The target is a mycothiol-dependent maleylpyruvate isomerase metal-binding domain-containing protein from Actinomycetes.

Target sequence: MSTPPVLLRTAVDAAVAAERHRVADLVADLTDEQWTTPSLCAAWTVRDVVAHLTVTTRLTVPRLLWAAVRARGSFDRMEVDLAAQRATAYSPAALVAQLRGSAASTRRFPGSTPMDPLMDLVVHGQDIARPLGRRHVSPPDVVAACLAYVATNRFMGGPRRLAGVQLVSTDTGWTHGDGAELRGPDIDLLLVAAGRRAGLDALEGPGAEVLAARLG

Starting minibinder sequence: SAEETMKIAQKVMRLFLKRARRTGFFENLRKGDDALSEEDISFLRMWKLLTTIYIQLKKEIEQ

In silico complex, binder last:
Amino acid sequence: MSTPPVLLRTAVDAAVAAERHRVADLVADLTDEQWTTPSLCAAWTVRDVVAHLTVTTRLTVPRLLWAAVRARGSFDRMEVDLAAQRATAYSPAALVAQLRGSAASTRRFPGSTPMDPLMDLVVHGQDIARPLGRRHVSPPDVVAACLAYVATNRFMGGPRRLAGVQLVSTDTGWTHGDGAELRGPDIDLLLVAAGRRAGLDALEGPGAEVLAARLG
Amino acid sequence: SAEETMKIAQKVMRLFLKRARRTGFFENLRKGDDALSEEDISFLRMWKLLTTIYIQLKKEIEQ
């Protein structure tokens, strides 16, 4: 089976802009209560996720390094700290305006690829939409590219998370890995590859039990 | 300044190395991705971030 299509850089940048608009539209009319809903991302509310999505387009290198020092070199803690600062500093309306206003920005964490912000937006769009019971649909070719990216990228944790499991896409026929089969739509495979247990609901095969245990 | 920023980057890299040695991160990395914990992945991302910044700053300083 072949790898899902690799997106050209200009297509990735355009998809990032489009996904920022889609996420902004998803959250634009939420009530105050809905902004406090827990997301699929552990320890983050919808507000925290949206705040996180506004971080990279507004960082400077000195500010980023100082955040890294405060987080004692933990990338995950640094991301949590930066998101919390923005969630505290800005209203939901301001966060939405910031997300829309910088939709076309190509700024990203140093050392990342253009796929990093794209994957981040696609997955976090689901982290917001599913707990709210809302539909959020990303283009199929974008989802397929993000799935391949996460599944093969050690910096995203995909290879470790998917050890002993074979992914089988019902959308494209793409297969990845060896072991217990896990079959279903690309978006649900992507969520599981990115560590979201909720993706298992639409997936079938013996790999589902493996990942259910691994993802807690 | 670029020089002050580089000093901060070096401090964070030293913190990362200290933590990585204490936790056995480099041994886990050598064993392959299956051996890496979630904390190991977080360090790997930070290391890539810091080395990218450091290289960029070094180029700026050396012209």

All structures and binding changes described here are computational predictions, not experimental observations.

## Mutant 1: S42N

Each mutant is compared with the reference, the best design so far, which is initially the starting sequence. S42N changes Ser42 in binder helix 3, which hydrogen-bonds to target Ser74 and the backbone of Phe75 and Asp76. The change is predicted to be neutral and is not kept. Asparagine, also small and polar, bonds to the same partners, which probably explains the tie.

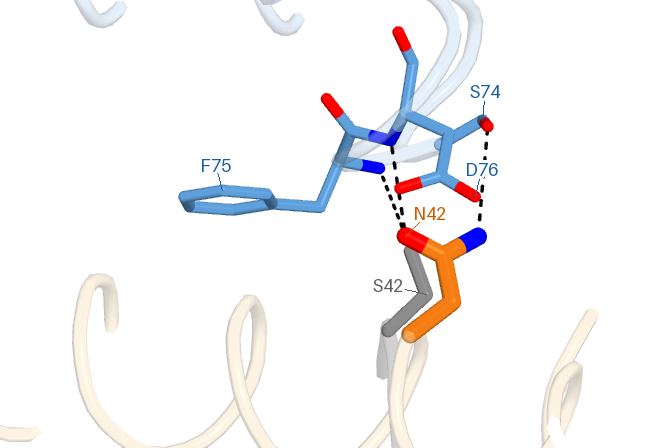
S42N, with the old side chain in gray, the new one in orange, and target Ser74, Phe75 and Asp76 in blue. Only one of the repeated predictions is pictured each time, with dashes for its possible hydrogen bonds; a bond that most other predictions lack is treated as absent in the text.

## Mutant 2: D34Y+E38Q

Binder loop residue Asp34 only grazes target Ala163, while Glu38 in helix 3 forms salt bridges with target Arg160 and Arg161. Predicted affinity is about the same, so the reference stays. Tyr34 rests against target Pro159 and Ala163, and Gln38 hydrogen-bonds to target Asp76 and Arg160. These contacts may offset the lost charge pairing.

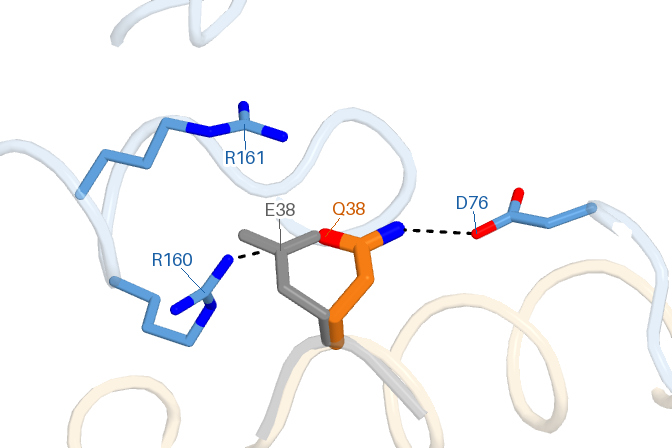
E38Q beside target Asp76, Arg160 and Arg161.

## Mutant 3: F16R+D34V

Phe16, in binder helix 1, lightly brushes target Gly73, as Asp34 does target Ala163. The pair is predicted to be neutral and is set aside. Arg16 and Val34 sit more firmly against those same partners, but binder Ile8 and Ala9 lose target Leu65, so gains and losses may cancel.

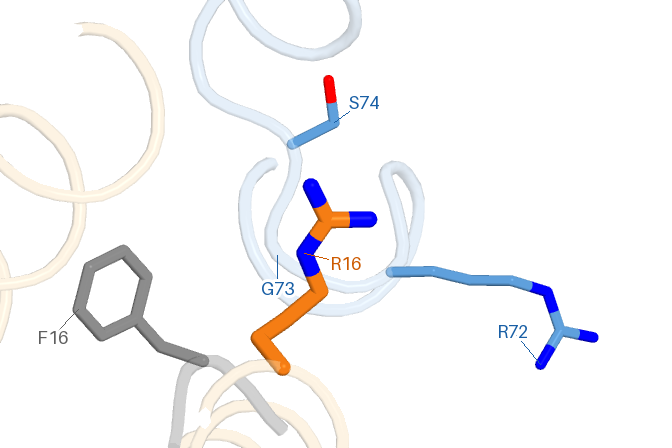
F16R with target Arg72, Gly73 and Ser74.

## Mutant 4: R45L+L49G

Both changes lie in binder helix 3. Arg45 contacts target Phe75 and Phe155 and forms a salt bridge with Glu79, while Leu49 nestles among target Leu64, Phe75, Phe109 and Pro110. This mutant is a poorer predicted binder. Leu45 keeps the aromatic contacts without the salt bridge, and Gly49 hardly reaches the target. Stripping a side chain from a hydrophobic patch is a likely cost, and glycine also tends to destabilize helices, though neither change is tested alone.

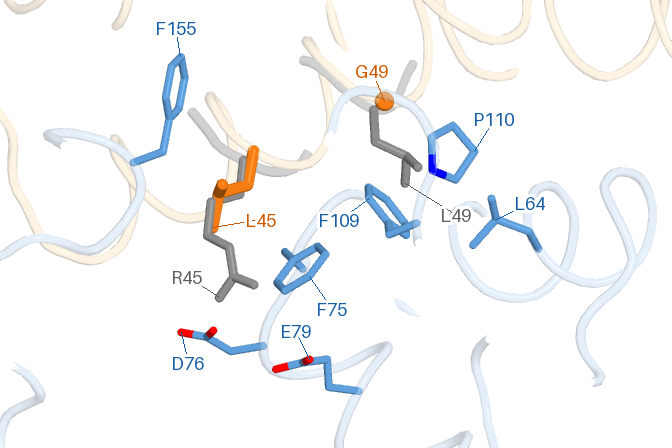
R45L+L49G among target Leu64, Phe75, Glu79, Phe109, Pro110 and Phe155.

## Mutant 5: S37W+L49W

Tryptophan replaces both binder Ser37, a loop residue that skims target Arg160, and Leu49 in its hydrophobic patch. Predicted affinity is far lower. Trp37 finds no steady partner, and Trp49 keeps target Leu64, Phe109 and Pro110 but loses Phe75. The large ring probably fits poorly where leucine sits, although the loop change may contribute.

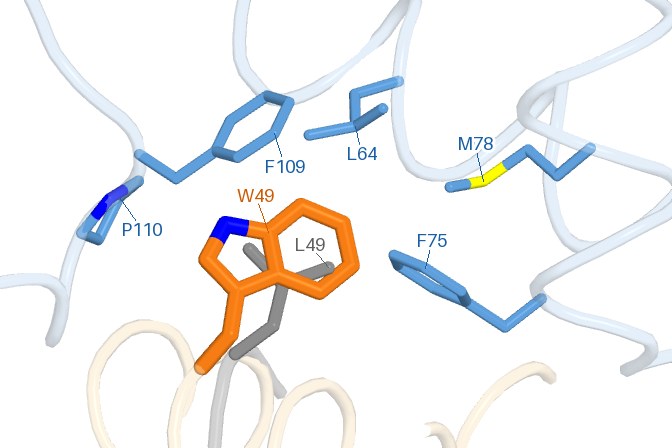
L49W with target Leu64, Phe75, Met78, Phe109 and Pro110.

## Mutant 6: L44E+K48R

In binder helix 3, Leu44 lies against target Arg154 and Phe155, and Lys48 against target Gly111 and Phe155. Together the changes are predicted to strengthen binding, and this mutant becomes the reference. Glu44 forms a salt bridge with Arg154, Arg48 hydrogen-bonds to the Gly111 backbone, and both retain Phe155. Either polar contact could account for the gain. Binder Phe16 also now reaches target Ala68 and Arg72.

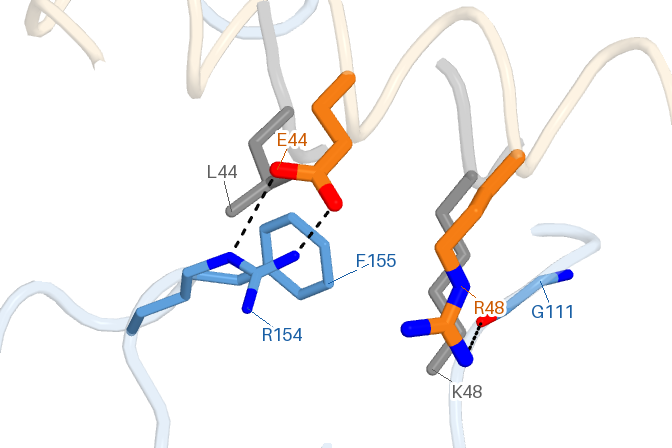
L44E+K48R beside target Gly111, Arg154 and Phe155.

## Mutant 7: F16Q

In the new reference, binder Phe16 lies across target Ala68, Arg72 and Gly73. Glutamine here is predicted to be deleterious. It hydrogen-bonds to the Gly73 backbone but gives up Ala68 and Arg72, suggesting that the polar bond does not repay the loss of the ring's broader packing.

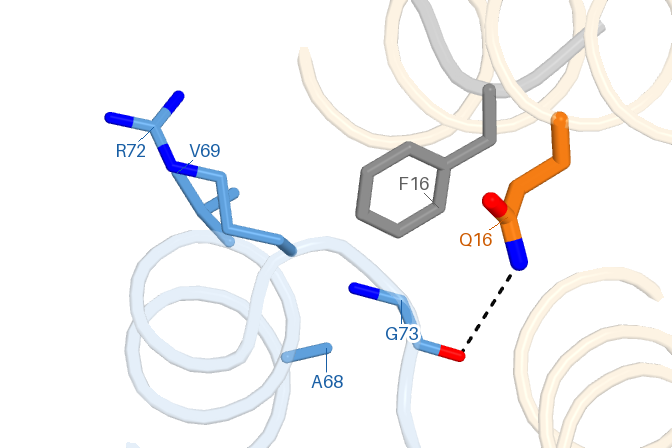
F16Q with target Ala68, Val69, Arg72 and Gly73.

## Mutant 8: V12A

Val12, in binder helix 1, contacts target Val69. The alanine mutant is superior by the score and becomes the reference. Ala12 scarcely meets Val69, but binder Ile8 gains target Pro62 and binder Lys11 gains target Trp66. A smaller side chain may let the helix settle differently against the target, and alanine also favors helical structure more than valine does.

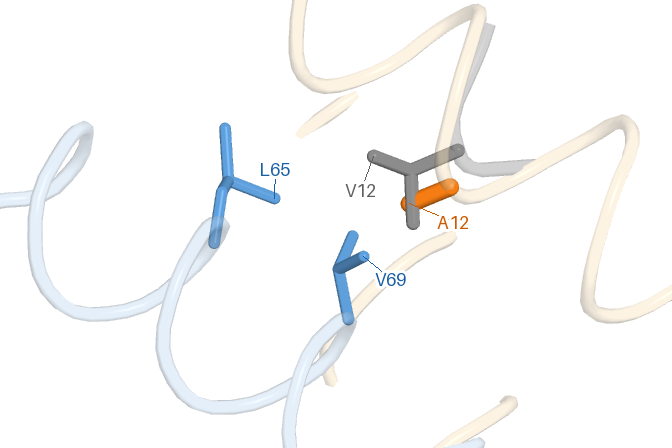
V12A near target Leu65 and Val69.

## Mutant 9: D34E+I53V

Binder Asp34 now has no steady target contact, whereas Ile53 in helix 3 touches target Val61, Leu65 and Pro110. The changes are predicted to weaken binding and are dropped. Glu34 makes only glancing contacts, and the shorter Val53 no longer reaches Val61. Reduced hydrophobic packing is a plausible cause, but the effects cannot be separated.

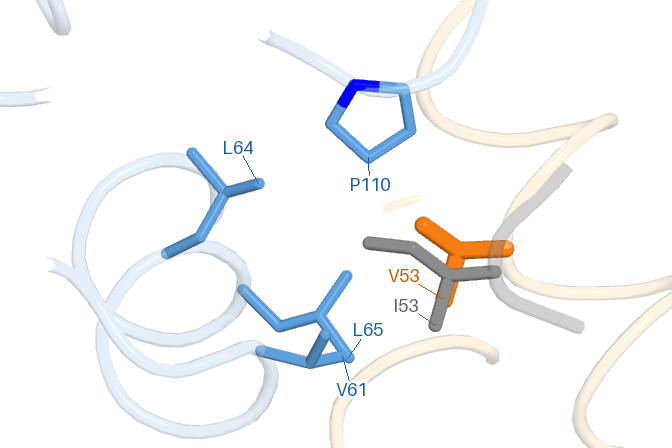
I53V among target Val61, Leu64, Leu65 and Pro110.

## Mutant 10: I8Y

Ile8, in binder helix 1, sits against target Pro62, Leu65 and Trp66. With tyrosine, predicted affinity is lower. Tyr8 keeps Leu65 and Trp66 but loses Pro62, and binder Thr5, Lys11 and Phe16 also lose contacts. The bulky ring may disturb how the whole helix lies.

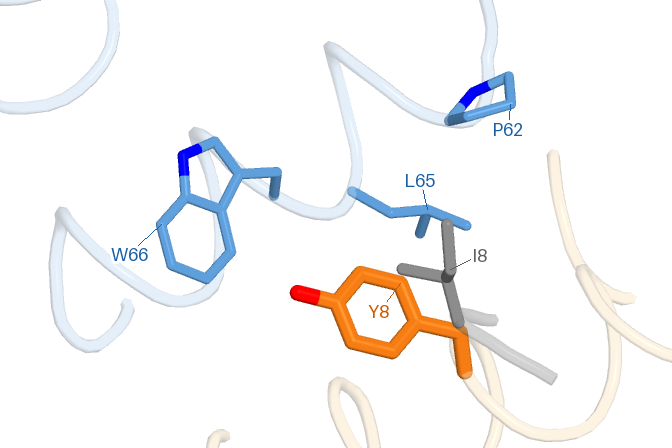
I8Y beside target Pro62, Leu65 and Trp66.

## Mutant 11: F16L+D34F

Binder Phe16 contacts target Ala68 and Gly73, and Asp34 has no stable partner. The double mutant is inferior by the score. Leu16 retains only Gly73, while Phe34 gains target Pro159, Arg160 and Ala163. The added loop packing apparently fails to make up for contacts lost along helix 1, though either change could be responsible.

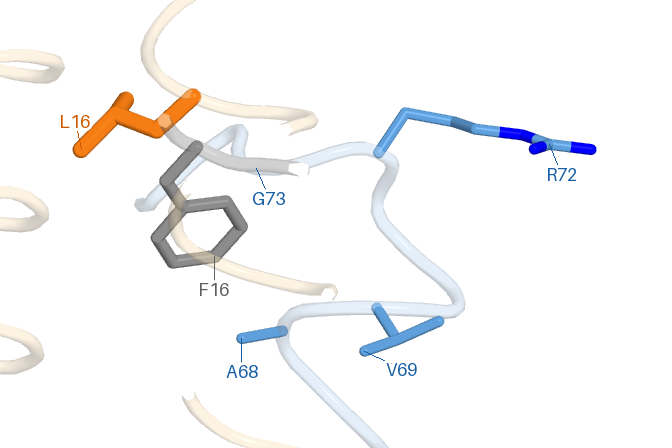
F16L with target Ala68, Val69, Arg72 and Gly73.

## Mutant 12: F16Q

F16Q returns, now in the Ala12 background, where binder Phe16 touches target Ala68 and Gly73. It again gives a poorer predicted binder. Gln16 bonds to the Gly73 backbone and loses Ala68 as before, supporting the idea that the ring is useful when it can reach that residue.

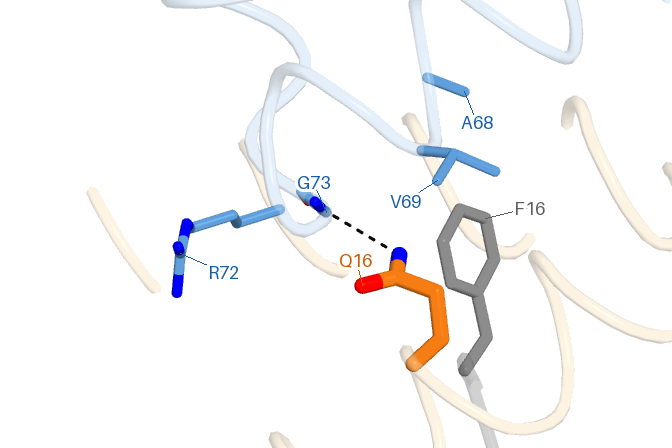
F16Q near target Ala68, Val69, Arg72 and Gly73.

## Mutant 13: F43N+E44L

In binder helix 3, Phe43 rests on target Gly73, while Glu44 pairs with target Arg154 and touches Phe155. The changes are predicted to be beneficial, and both enter the reference. Asn43 has little contact with Gly73, and the restored Leu44 lies against Arg154 and Phe155. The contacts do not readily explain the gain. It does suggest that the Glu44 salt bridge is dispensable, and hints that Arg48 matters in mutant 6.

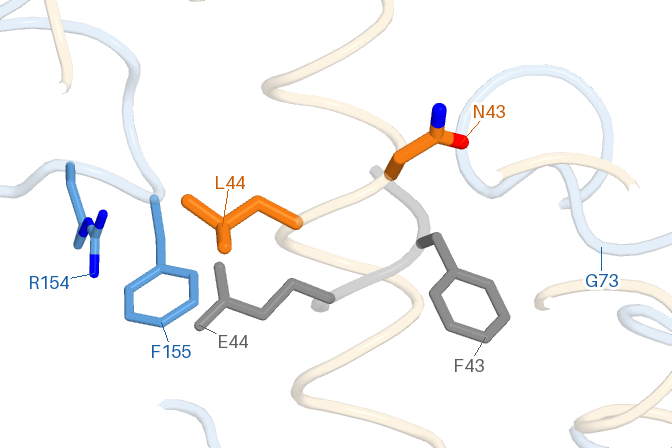
F43N+E44L with target Gly73, Arg154 and Phe155.

## Mutant 14: I8L

Binder Ile8 now touches target Leu65 and Trp66. Leucine is predicted to be neutral and is not carried forward. It keeps both partners and adds target Pro62, so that contact alone seems to matter little. Set beside I8Y, this suggests that a medium aliphatic side chain suits the site.

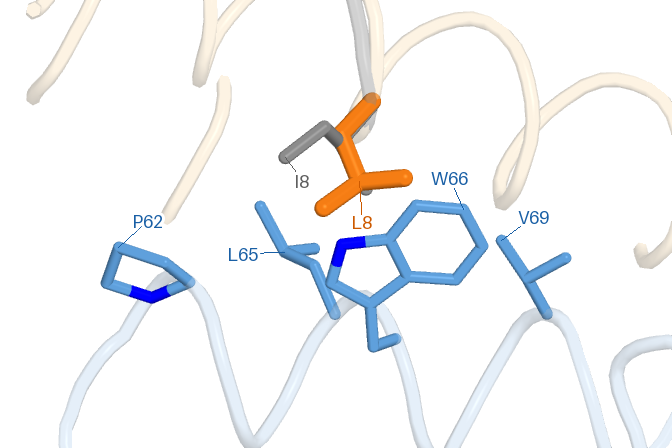
I8L among target Pro62, Leu65, Trp66 and Val69.

## Mutant 15: A9H+K11I

In binder helix 1, Ala9 contacts target Leu65 and Lys11 contacts target Val69. Predicted affinity is essentially unchanged, and the reference stands. His9 and Ile11 keep the same partners despite their different chemistry, suggesting that these positions are tolerant.

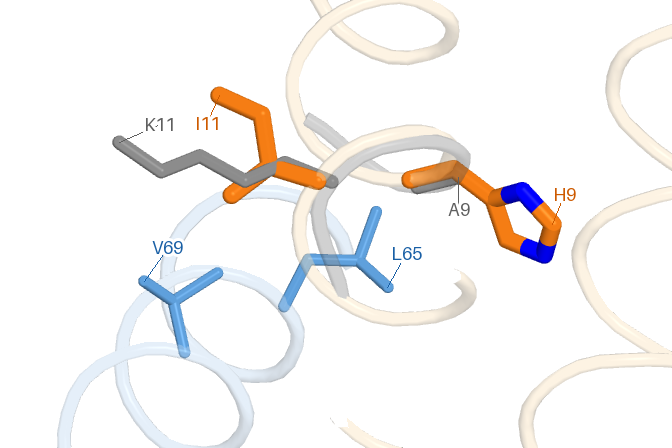
A9H+K11I beside target Leu65 and Val69.

## Mutant 16: A9N+L36M

Binder Ala9 touches target Leu65, and loop residue Leu36 hydrogen-bonds through its backbone to target Arg160. This mutant is about level with the reference by the score and does not replace it. Both contacts persist, which makes sense at position 36 because a backbone bond need not depend on the side chain.

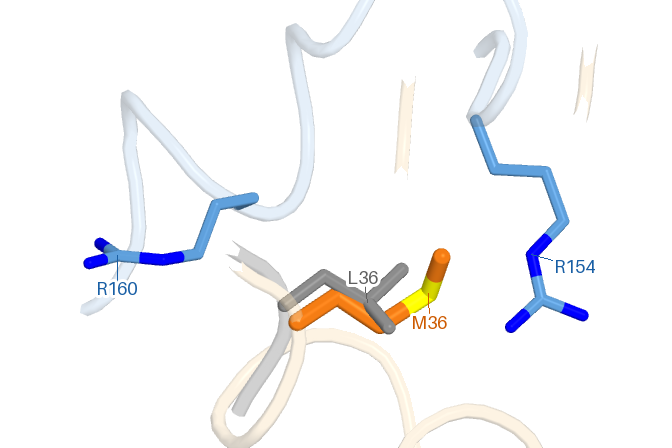
L36M near target Arg154 and Arg160.

## Mutant 17: R19Q+R45T

Arg19, in binder helix 1, touches target Ser74, while binder Arg45 contacts target Phe75 and bonds to the Phe155 backbone. The pair is predicted to be neutral and is not kept. Gln19 hydrogen-bonds to the backbone of target Gly73, and Thr45 retains only Phe75. Arginine thus seems replaceable at position 45, unless Gln19 compensates, which points toward L49G as the likelier problem in mutant 4.

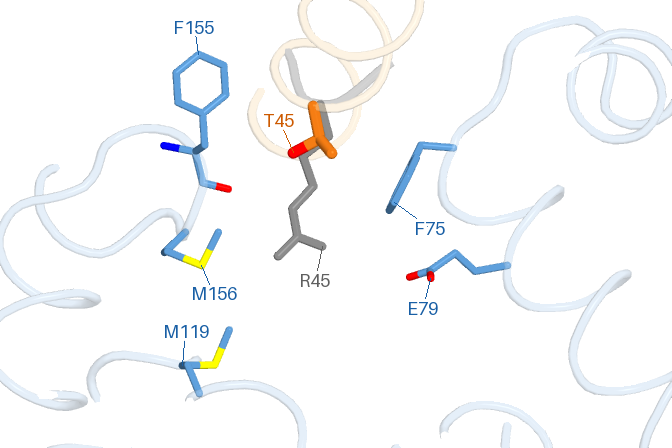
R45T with target Phe75, Glu79, Met119, Phe155 and Met156.

## The best design and what the predictions favor

The best design overall is mutant 13, a far better predicted binder than the start, with a confidently modelled interface. It carries V12A+F43N+K48R, position 44 having returned to leucine.

Final sequence: SAEETMKIAQKAMRLFLKRARRTGFFENLRKGDDALSEEDISNLRMWRLLTTIYIQLKKEIEQ

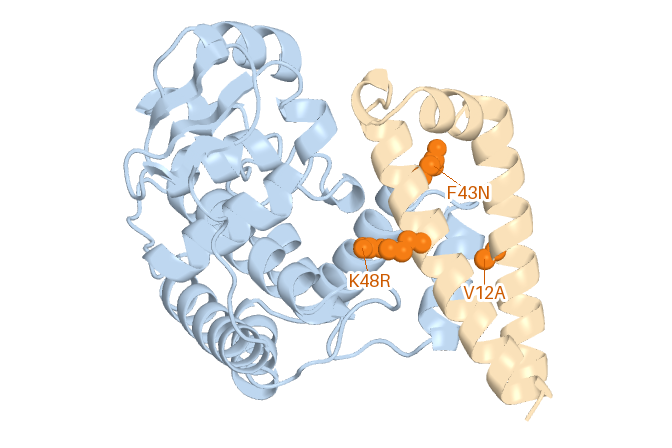
The final complex, with the target in pale blue, the binder in pale orange, and side chains that differ from the start as orange spheres.

The predictions favor a binder whose helix 3 presents well-fitted hydrophobic side chains. Binder Met46 and Leu49 meet target Phe75 and Met78, Ile53 spans target Val61, Leu65 and Pro110, and Leu44 covers target Arg154 and Phe155. Polar contacts surround this core. Binder Arg48 bonds to the backbone of target Gly111 and pairs with Asp116, and a small polar residue at position 42 engages target Asp76. Binder Asp33 and Glu38 face the target's Arg154, Arg160 and Arg161, although glutamine at 38 is tolerated alongside D34Y.

On helix 1, the predictions favor alanine over valine at position 12 and isoleucine or leucine at 8. Phenylalanine is the safer choice at 16, even though it is not among the final design's main contacts. Binder positions 9, 11, 19, 36 and 45 accept substitutions in some pairings. The changes to avoid are tyrosine at 8 and glutamine at 16 and, on the less certain evidence of double mutants, leucine at 16, valine at 53, and glycine or especially tryptophan at 49.